Student: The target is a VOC domain-containing protein: MITRSEQIFVNLPVKDLQASIAFFTKLGYEFNPKFTDENATQMIIGKNIFAMLLKEDFFQTFHKNELADTTKVREVLITISLKRREAVDELVDLALSIGAETAAEPQEYEYMYSRSFLDLDKHLWEILYFNEDAFE

The starting nanobody, numbered sequentially, is: QVQLQESGGGLVQAGGSLRLSCAASGSNLSLYSFGWYRQAPGKQRELVAAINSEGIIYYANSVKGRFTISRDNAANTVYLQMNSLKPEDTAVYYCNVYPRMRGGGFESYWGQGTQVTVSS

Folding the sequences together gives this model.
Amino acid sequence: MITRSEQIFVNLPVKDLQASIAFFTKLGYEFNPKFTDENATQMIIGKNIFAMLLKEDFFQTFHKNELADTTKVREVLITISLKRREAVDELVDLALSIGAETAAEPQEYEYMYSRSFLDLDKHLWEILYFNEDAFE
Amino acid sequence: QVQLQESGGGLVQAGGSLRLSCAASGSNLSLYSFGWYRQAPGKQRELVAAINSEGIIYYANSVKGRFTISRDNAANTVYLQMNSLKPEDTAVYYCNVYPRMRGGGFESYWGQGTQVTVSS
């Protein structure tokens, strides 16, 4: 019997917490004030989908490894899906206009459309639209 | 509910030592992390040192080699041994307790602070 998870919380280190909050607020994301303090905040990405943005020194209190330098190494890719193809372009175009960097080339297949950006801390976000109708 | 009581602050000459203690009560905190923060007048509060339940320790660069954090789980107490004190270490020192788990939401608790003053 497999126990299914109910929520995901991705913990991301950030260099400037207030700058990251401003960036993602402009993208339309909300933050839970009950789980926000000087060290961390909870970004609400969707139903049961969260990112915890943590100041780098606070992030380092949870493990003994070195902090990844995202200008040189890639630790993860974070893929989130949207319900409309046009929303992928709307989100990524907006992100690029307010300080995000380009990342991977756009991908278009019969079954999916995706684009990506690097946020202020060069975390890689892939924005996906999955076209269920293409399986017919 | 968690209550934190700092002690051990005071006035000390530059080059001297102090040992801060933070006694926690109200819950079993063996799985929690403890942190020491400090705030000088007109400055933002900064993380000085932290220790988690697995023995992972963090020090700010400004205190490495001079400060030592430790914990006594049986006593629910965390300590900060501060050696080779400088006038720049003058601040109110705060004990902080926060859960090991980072997602889902978190409760953290702060003490009232203890003043450390280092005179030249």

Tutor: Everything said here about structures and binding comes from computation, not measurement.

Student: The first round changes binder Ile56 to His in CDR2 and Arg100 to Gly in CDR3. Ile56 rests against target His63 and Lys64; Arg100 grazes target Phe62. How does binding compare?

Tutor: It is predicted to be better, making this the baseline. His56 keeps both contacts and hydrogen-bonds to the backbone of target His63, which isoleucine's side chain cannot do. Binder Ser108 also gains a hydrogen bond to target Asp37. Either replacement could be responsible.

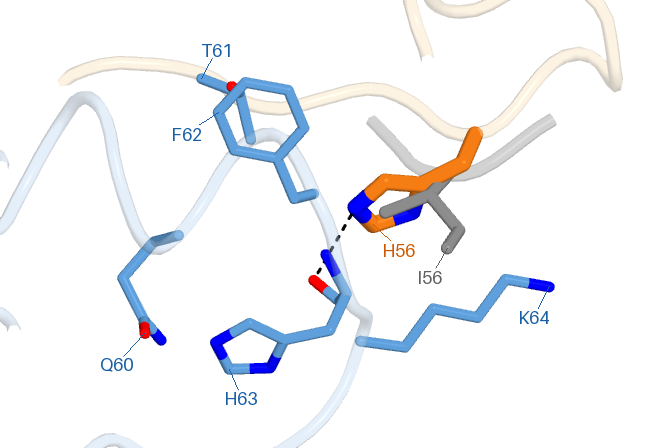
Ile56 to His near target His63 and Lys64, with the old side chain gray, the new orange and target residues blue. In every panel, a dashed line is a polar contact in that particular model; only those that persist from model to model count as bonds in the text.

Student: Next come His56 to Ile and, in CDR3, Arg102 to Asp. Arg102 lies against target Asn11 and Phe62. Is binding kept, gained or lost?

Tutor: Much is likely lost. Both new hydrogen bonds disappear, and the short Asp102 only brushes target Asn11. These losses may add up.

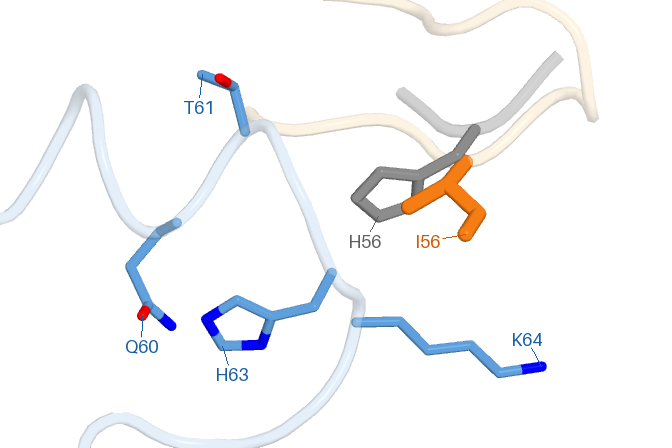
His56 to Ile near target His63 and Lys64.

Student: Take Glu107 to Ile and Ser108 to Asp, in CDR3. Glu107 skims target Lys34, and Ser108 bonds to target Asp37. Does this outperform the baseline?

Tutor: No, it is predicted to fall far short, with no reliable pose. Asp108 may repel the like-charged target Asp37.

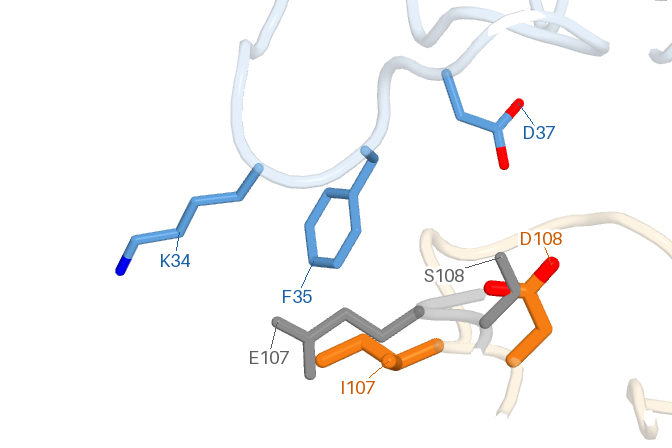
Glu107 to Ile and Ser108 to Asp near target Lys34 and Asp37.

Student: Now Tyr58 to Val, Arg102 to Trp, Gly104 to Asp and Phe106 to Ile. Besides Arg102's contacts, Tyr58 in CDR2 covers target Asp57, Gln60 and Thr61, Gly104's backbone bonds to target Gln42, and Phe106 meets target Ala40 and Met52. Do these improve or worsen binding?

Tutor: They worsen predicted binding greatly, leaving the placement uncertain. Losing two aromatic contacts is a plausible cause among several.

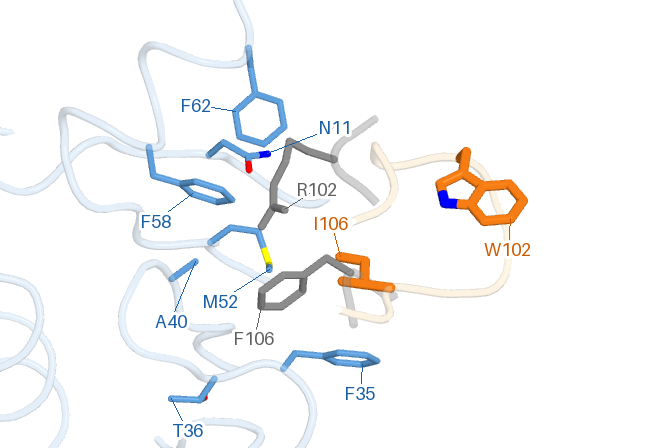
Arg102 to Trp and Phe106 to Ile, overlaid on the earlier pose near target Asn11, Met52 and Phe62.

Student: How about Tyr98 to Gly with Arg102 to Trp? Tyr98, in CDR3, presses on target Phe58 and Phe62 and hydrogen-bonds to target Thr61.

Tutor: Modelled binding is far worse, without a dependable pose. Glycine offers neither ring nor hydroxyl to that target helix, though Trp102 may also hurt.

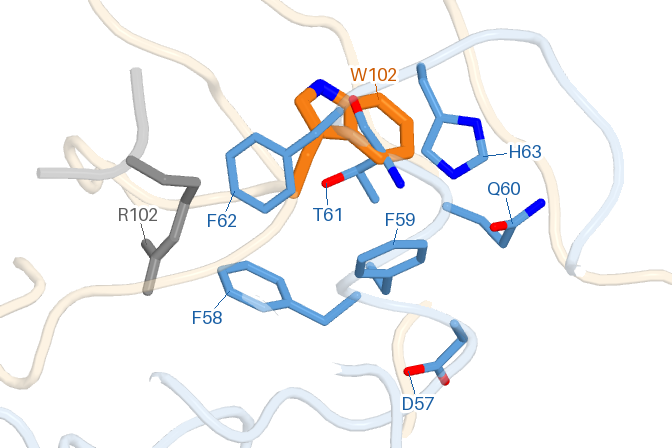
Arg102 to Trp, overlaid on the earlier pose near target Phe58, Thr61 and Phe62.

Student: Would Tyr98 to Arg, with Glu107 to Asp beside target Lys34, keep, gain or lose binding?

Tutor: A large loss is expected, and no convincing pose emerges. Arginine probably substitutes poorly for a ring against the target's two phenylalanines.

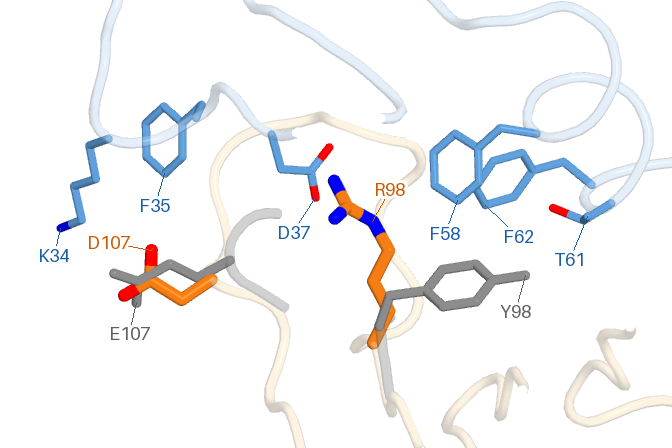
Tyr98 to Arg and Glu107 to Asp near target Lys34, Phe58 and Phe62.

Student: Does Tyr58 to Leu with Phe106 to Ile, at the target helix and Met52 respectively, beat the baseline?

Tutor: No, it is predicted to be far weaker, with no settled placement. Hydrophobicity alone seems insufficient; at least one site may need a broad, flat ring.

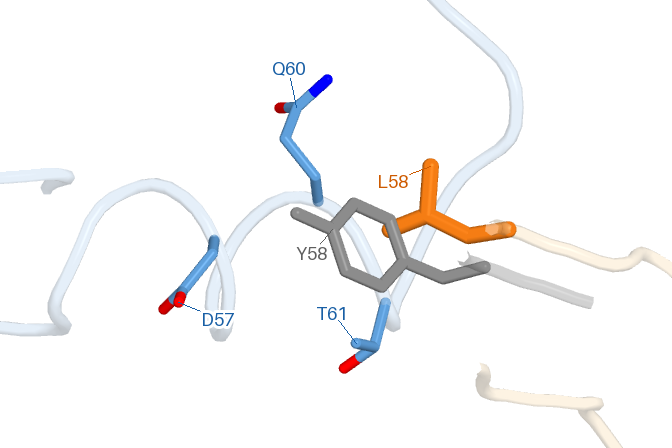
Tyr58 to Leu near target Asp57, Gln60 and Thr61.

Student: Gly104 to Gln and Ser108 to Lys alter the partners of target Gln42 and Asp37. Do they help or hurt?

Tutor: They look neutral in the prediction, so the baseline stays. Lys108 forms a salt bridge with target Asp37 and meets target Phe58, while Gln104 trades its backbone bond for contact with target Phe9. Binder Trp110 leaves target Glu38, so gains and losses may cancel.

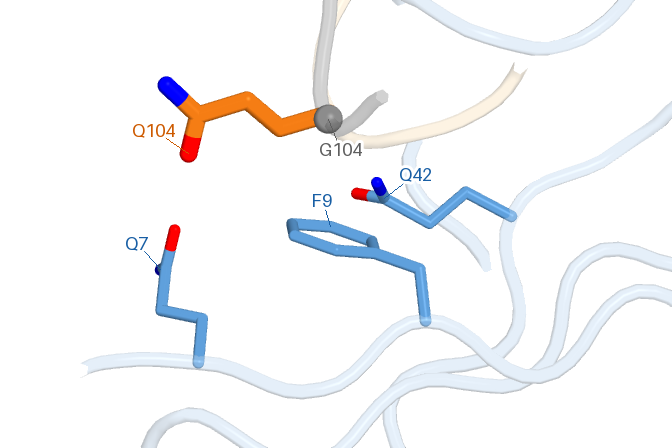
Gly104 to Gln near target Phe9 and Gln42.

Student: Consider Gly100 to Ser and Gly105 to Tyr. These glycines only graze target Phe62 and Phe35, respectively. How does the variant compare?

Tutor: It is predicted to bind better and becomes the baseline. Tyr105 lies against target Phe9 and Phe35 and hydrogen-bonds to target Gln7, while binder Arg102 reaches target Leu54. The aromatic packing may help, but Ser100 arrives with it.

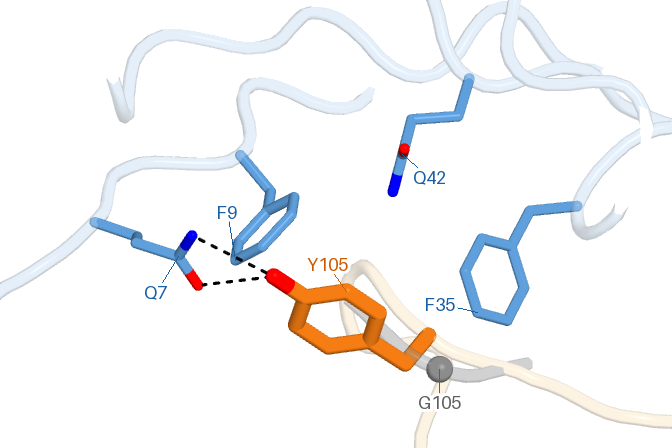
Gly105 to Tyr near target Gln7, Phe9 and Phe35.

Student: What is expected of Tyr58 to Thr, on the target helix, with Pro99 to Thr? Pro99 just brushes target Phe62.

Tutor: A large loss of binding. Thr58 scarcely reaches target Gln60 and Thr61, Thr99 has no stable contact, and binder Arg102 leaves target Leu54. Threonine is probably too small to cover the helix.

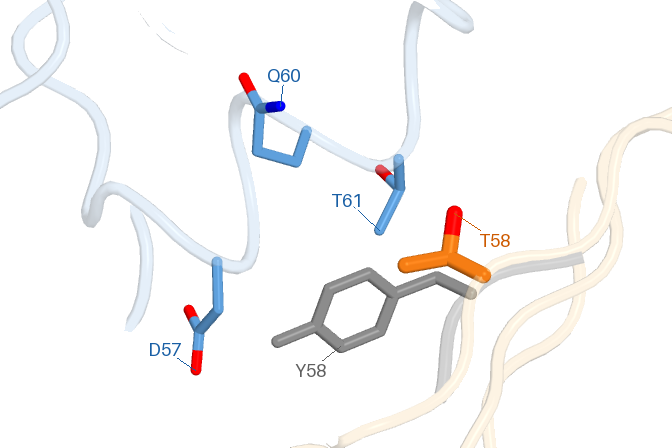
Tyr58 to Thr near target Asp57, Gln60 and Thr61.

Student: Next are Met101 to Val and Tyr105 to Gly. Met101 skims target Phe62, and Tyr105 has the contacts just described. Is this stronger?

Tutor: No, predicted binding is on par, and the baseline stands. Tyr105's packing and hydrogen bond vanish, as do binder Phe106's contact with target Met52 and Ser108's bond. The contacts don't explain the tie, but Tyr105 appears dispensable.

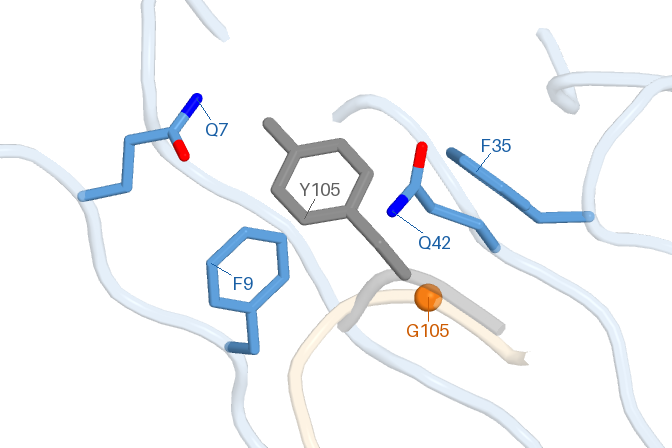
Tyr105 to Gly near target Gln7, Phe9 and Phe35.

Student: Do His56 to Trp and Gly103 to Val improve things? His56 now rests only on target Lys64; Gly103 grazes target Asn11 and Met52.

Tutor: Computed binding is about level, so neither is kept. Trp56 still meets target Lys64, and Val103 only brushes target Phe9 and Met52. The added bulk apparently finds little to grip.

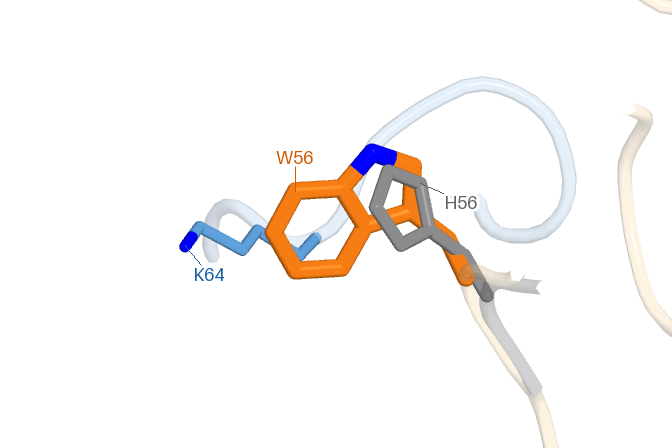
His56 to Trp near target Lys64.

Student: How does His56 to Ile, at target Lys64, fare with Ser100 to Arg? Ser100 has slight contact with target Phe62.

Tutor: It is predicted to bind worse. Ile56 touches target His63 and Lys64, and Arg100 merely grazes target Phe62. The contacts offer no clear reason, though both returns to Ile56 accompany declines.

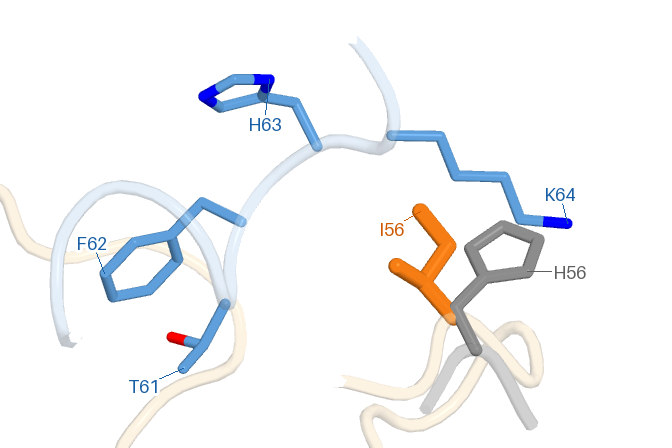
His56 to Ile near target His63 and Lys64.

Student: Take Tyr58 to Arg, Pro99 to Asp, Tyr105 to Trp and Phe106 to Glu. Phe106 now touches target Phe35, Asp37 and Met52; the others sit as before. Gain or loss?

Tutor: A heavy loss is likely, with no trustworthy pose. Glu106 would put negative charge beside target Asp37 and hydrophobic residues, although the other replacements may share the blame.

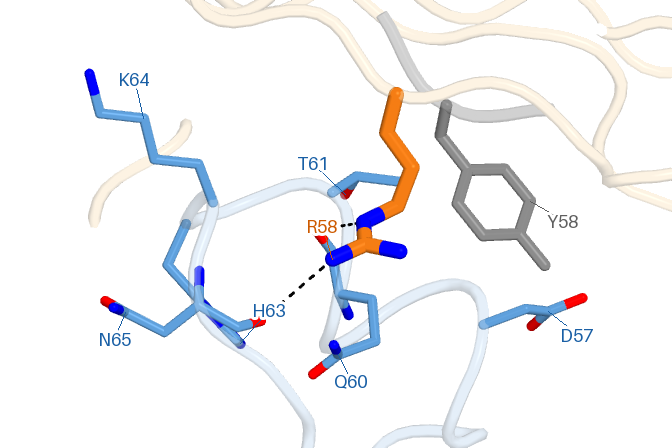
Tyr58 to Arg near target Asp57, Gln60 and Thr61.

Student: Does Pro99 to Gly with Arg102 to Tyr outperform the baseline? Pro99 skims target Phe62, and Arg102 rests on target Leu54 and Phe62.

Tutor: No, it underperforms in the prediction. Gly99 still grazes target Phe62, while Tyr102 keeps that partner but loses target Leu54. The ring may fit this loop arrangement poorly.

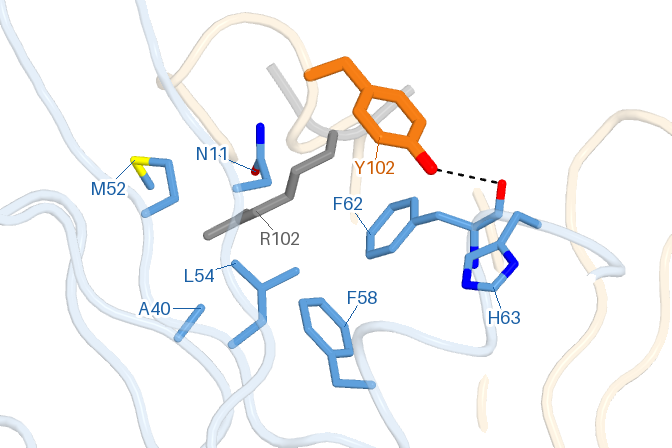
Arg102 to Tyr near target Leu54 and Phe62.

Student: Now Pro99 to Gly, Ser100 to Arg, Arg102 to Asp and Tyr105 to Gly. The first three adjoin target Phe62, and Tyr105 meets target Gln7, Phe9 and Phe35. Better or worse?

Tutor: Predicted binding improves, and all four enter the baseline. Arg100 hydrogen-bonds to target Asn11, binder Met101 settles against target Phe35, and Phe106 shifts from target Phe35 to Ala40. The backbone bond to target Gln42 passes from Gly104 to Gly103, and Ser108's bond is lost. Gly99, Asp102 and Gly105 contribute little contact. Each replacement has appeared in a losing or level variant, so the combination probably reshapes the loop.

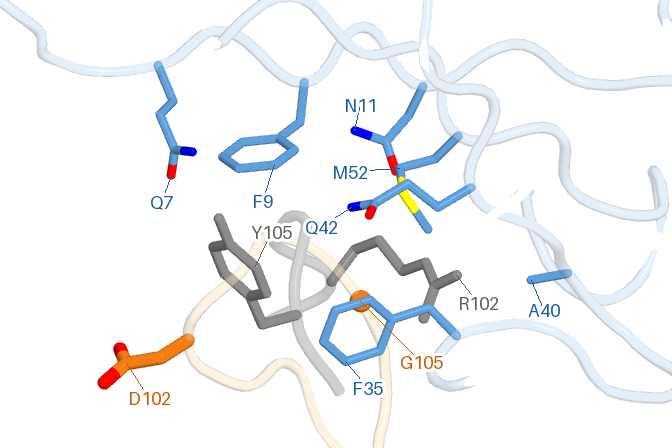
Tyr105 to Gly and Arg102 to Asp near target Phe35, Gln42 and Met52.

Student: How do Arg100 to Phe and Gly105 to Glu compare? Arg100 bonds to target Asn11; Gly105 skims target Phe35, Gln42 and Met52.

Tutor: Modelled binding is far worse. Phe100 meets target Met52 and Phe62, Glu105 meets target Phe35, and Ser108's bond returns. However, the bonds to target Asn11 and Gln42 disappear, along with Met101's packing, suggesting a disturbed loop.

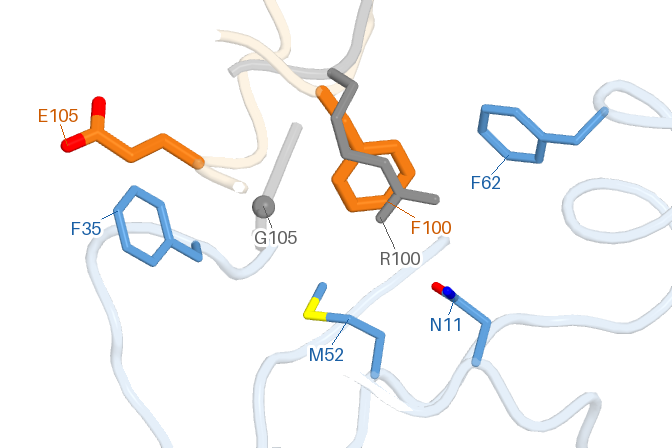
Arg100 to Phe and Gly105 to Glu near target Asn11, Phe35, Met52 and Phe62.

Student: Which design is best overall?

Tutor: The baseline carrying His56, Gly99 and Asp102, its only differences from the start. It is predicted to bind far better than the start, with moderate confidence in the interface: QVQLQESGGGLVQAGGSLRLSCAASGSNLSLYSFGWYRQAPGKQRELVAAINSEGHIYYANSVKGRFTISRDNAANTVYLQMNSLKPEDTAVYYCNVYGRMDGGGFESYWGQGTQVTVSS

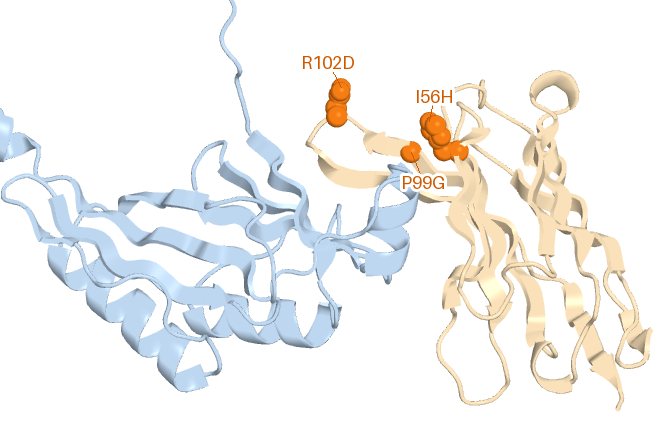
The final complex, with the target pale blue, the binder pale orange and side chains differing from the start as orange spheres.

Student: What does this target want from a binder?

Tutor: The predictions favor three aromatic binder residues: Tyr58 over target Asp57, Gln60 and Thr61; Tyr98 against target Phe58 and Phe62, bonding to Thr61; and Phe106 in the hydrophobic patch of target Ala40, Met52, Leu54, Phe58 and Phe62. Every variant replacing one fares far worse, though none does so in isolation.

They also favor His56 beside target Lys64, and a glycine-rich CDR3 that, with Asp102, lets Arg100 bond to target Asn11, Met101 meet target Phe35 and Gly103's backbone reach target Gln42. Untested framework contacts complete the interface: binder Tyr37 with target Asn39, Arg45 and Trp110 with target Glu38, and Leu47 with target Asp57.

They disfavor smaller or charged substitutes for the three rings, acidic residues facing target Asp37, and, more tentatively, Ile56 or aromatics at binder position 102. CDR3 replacements are best judged in combination.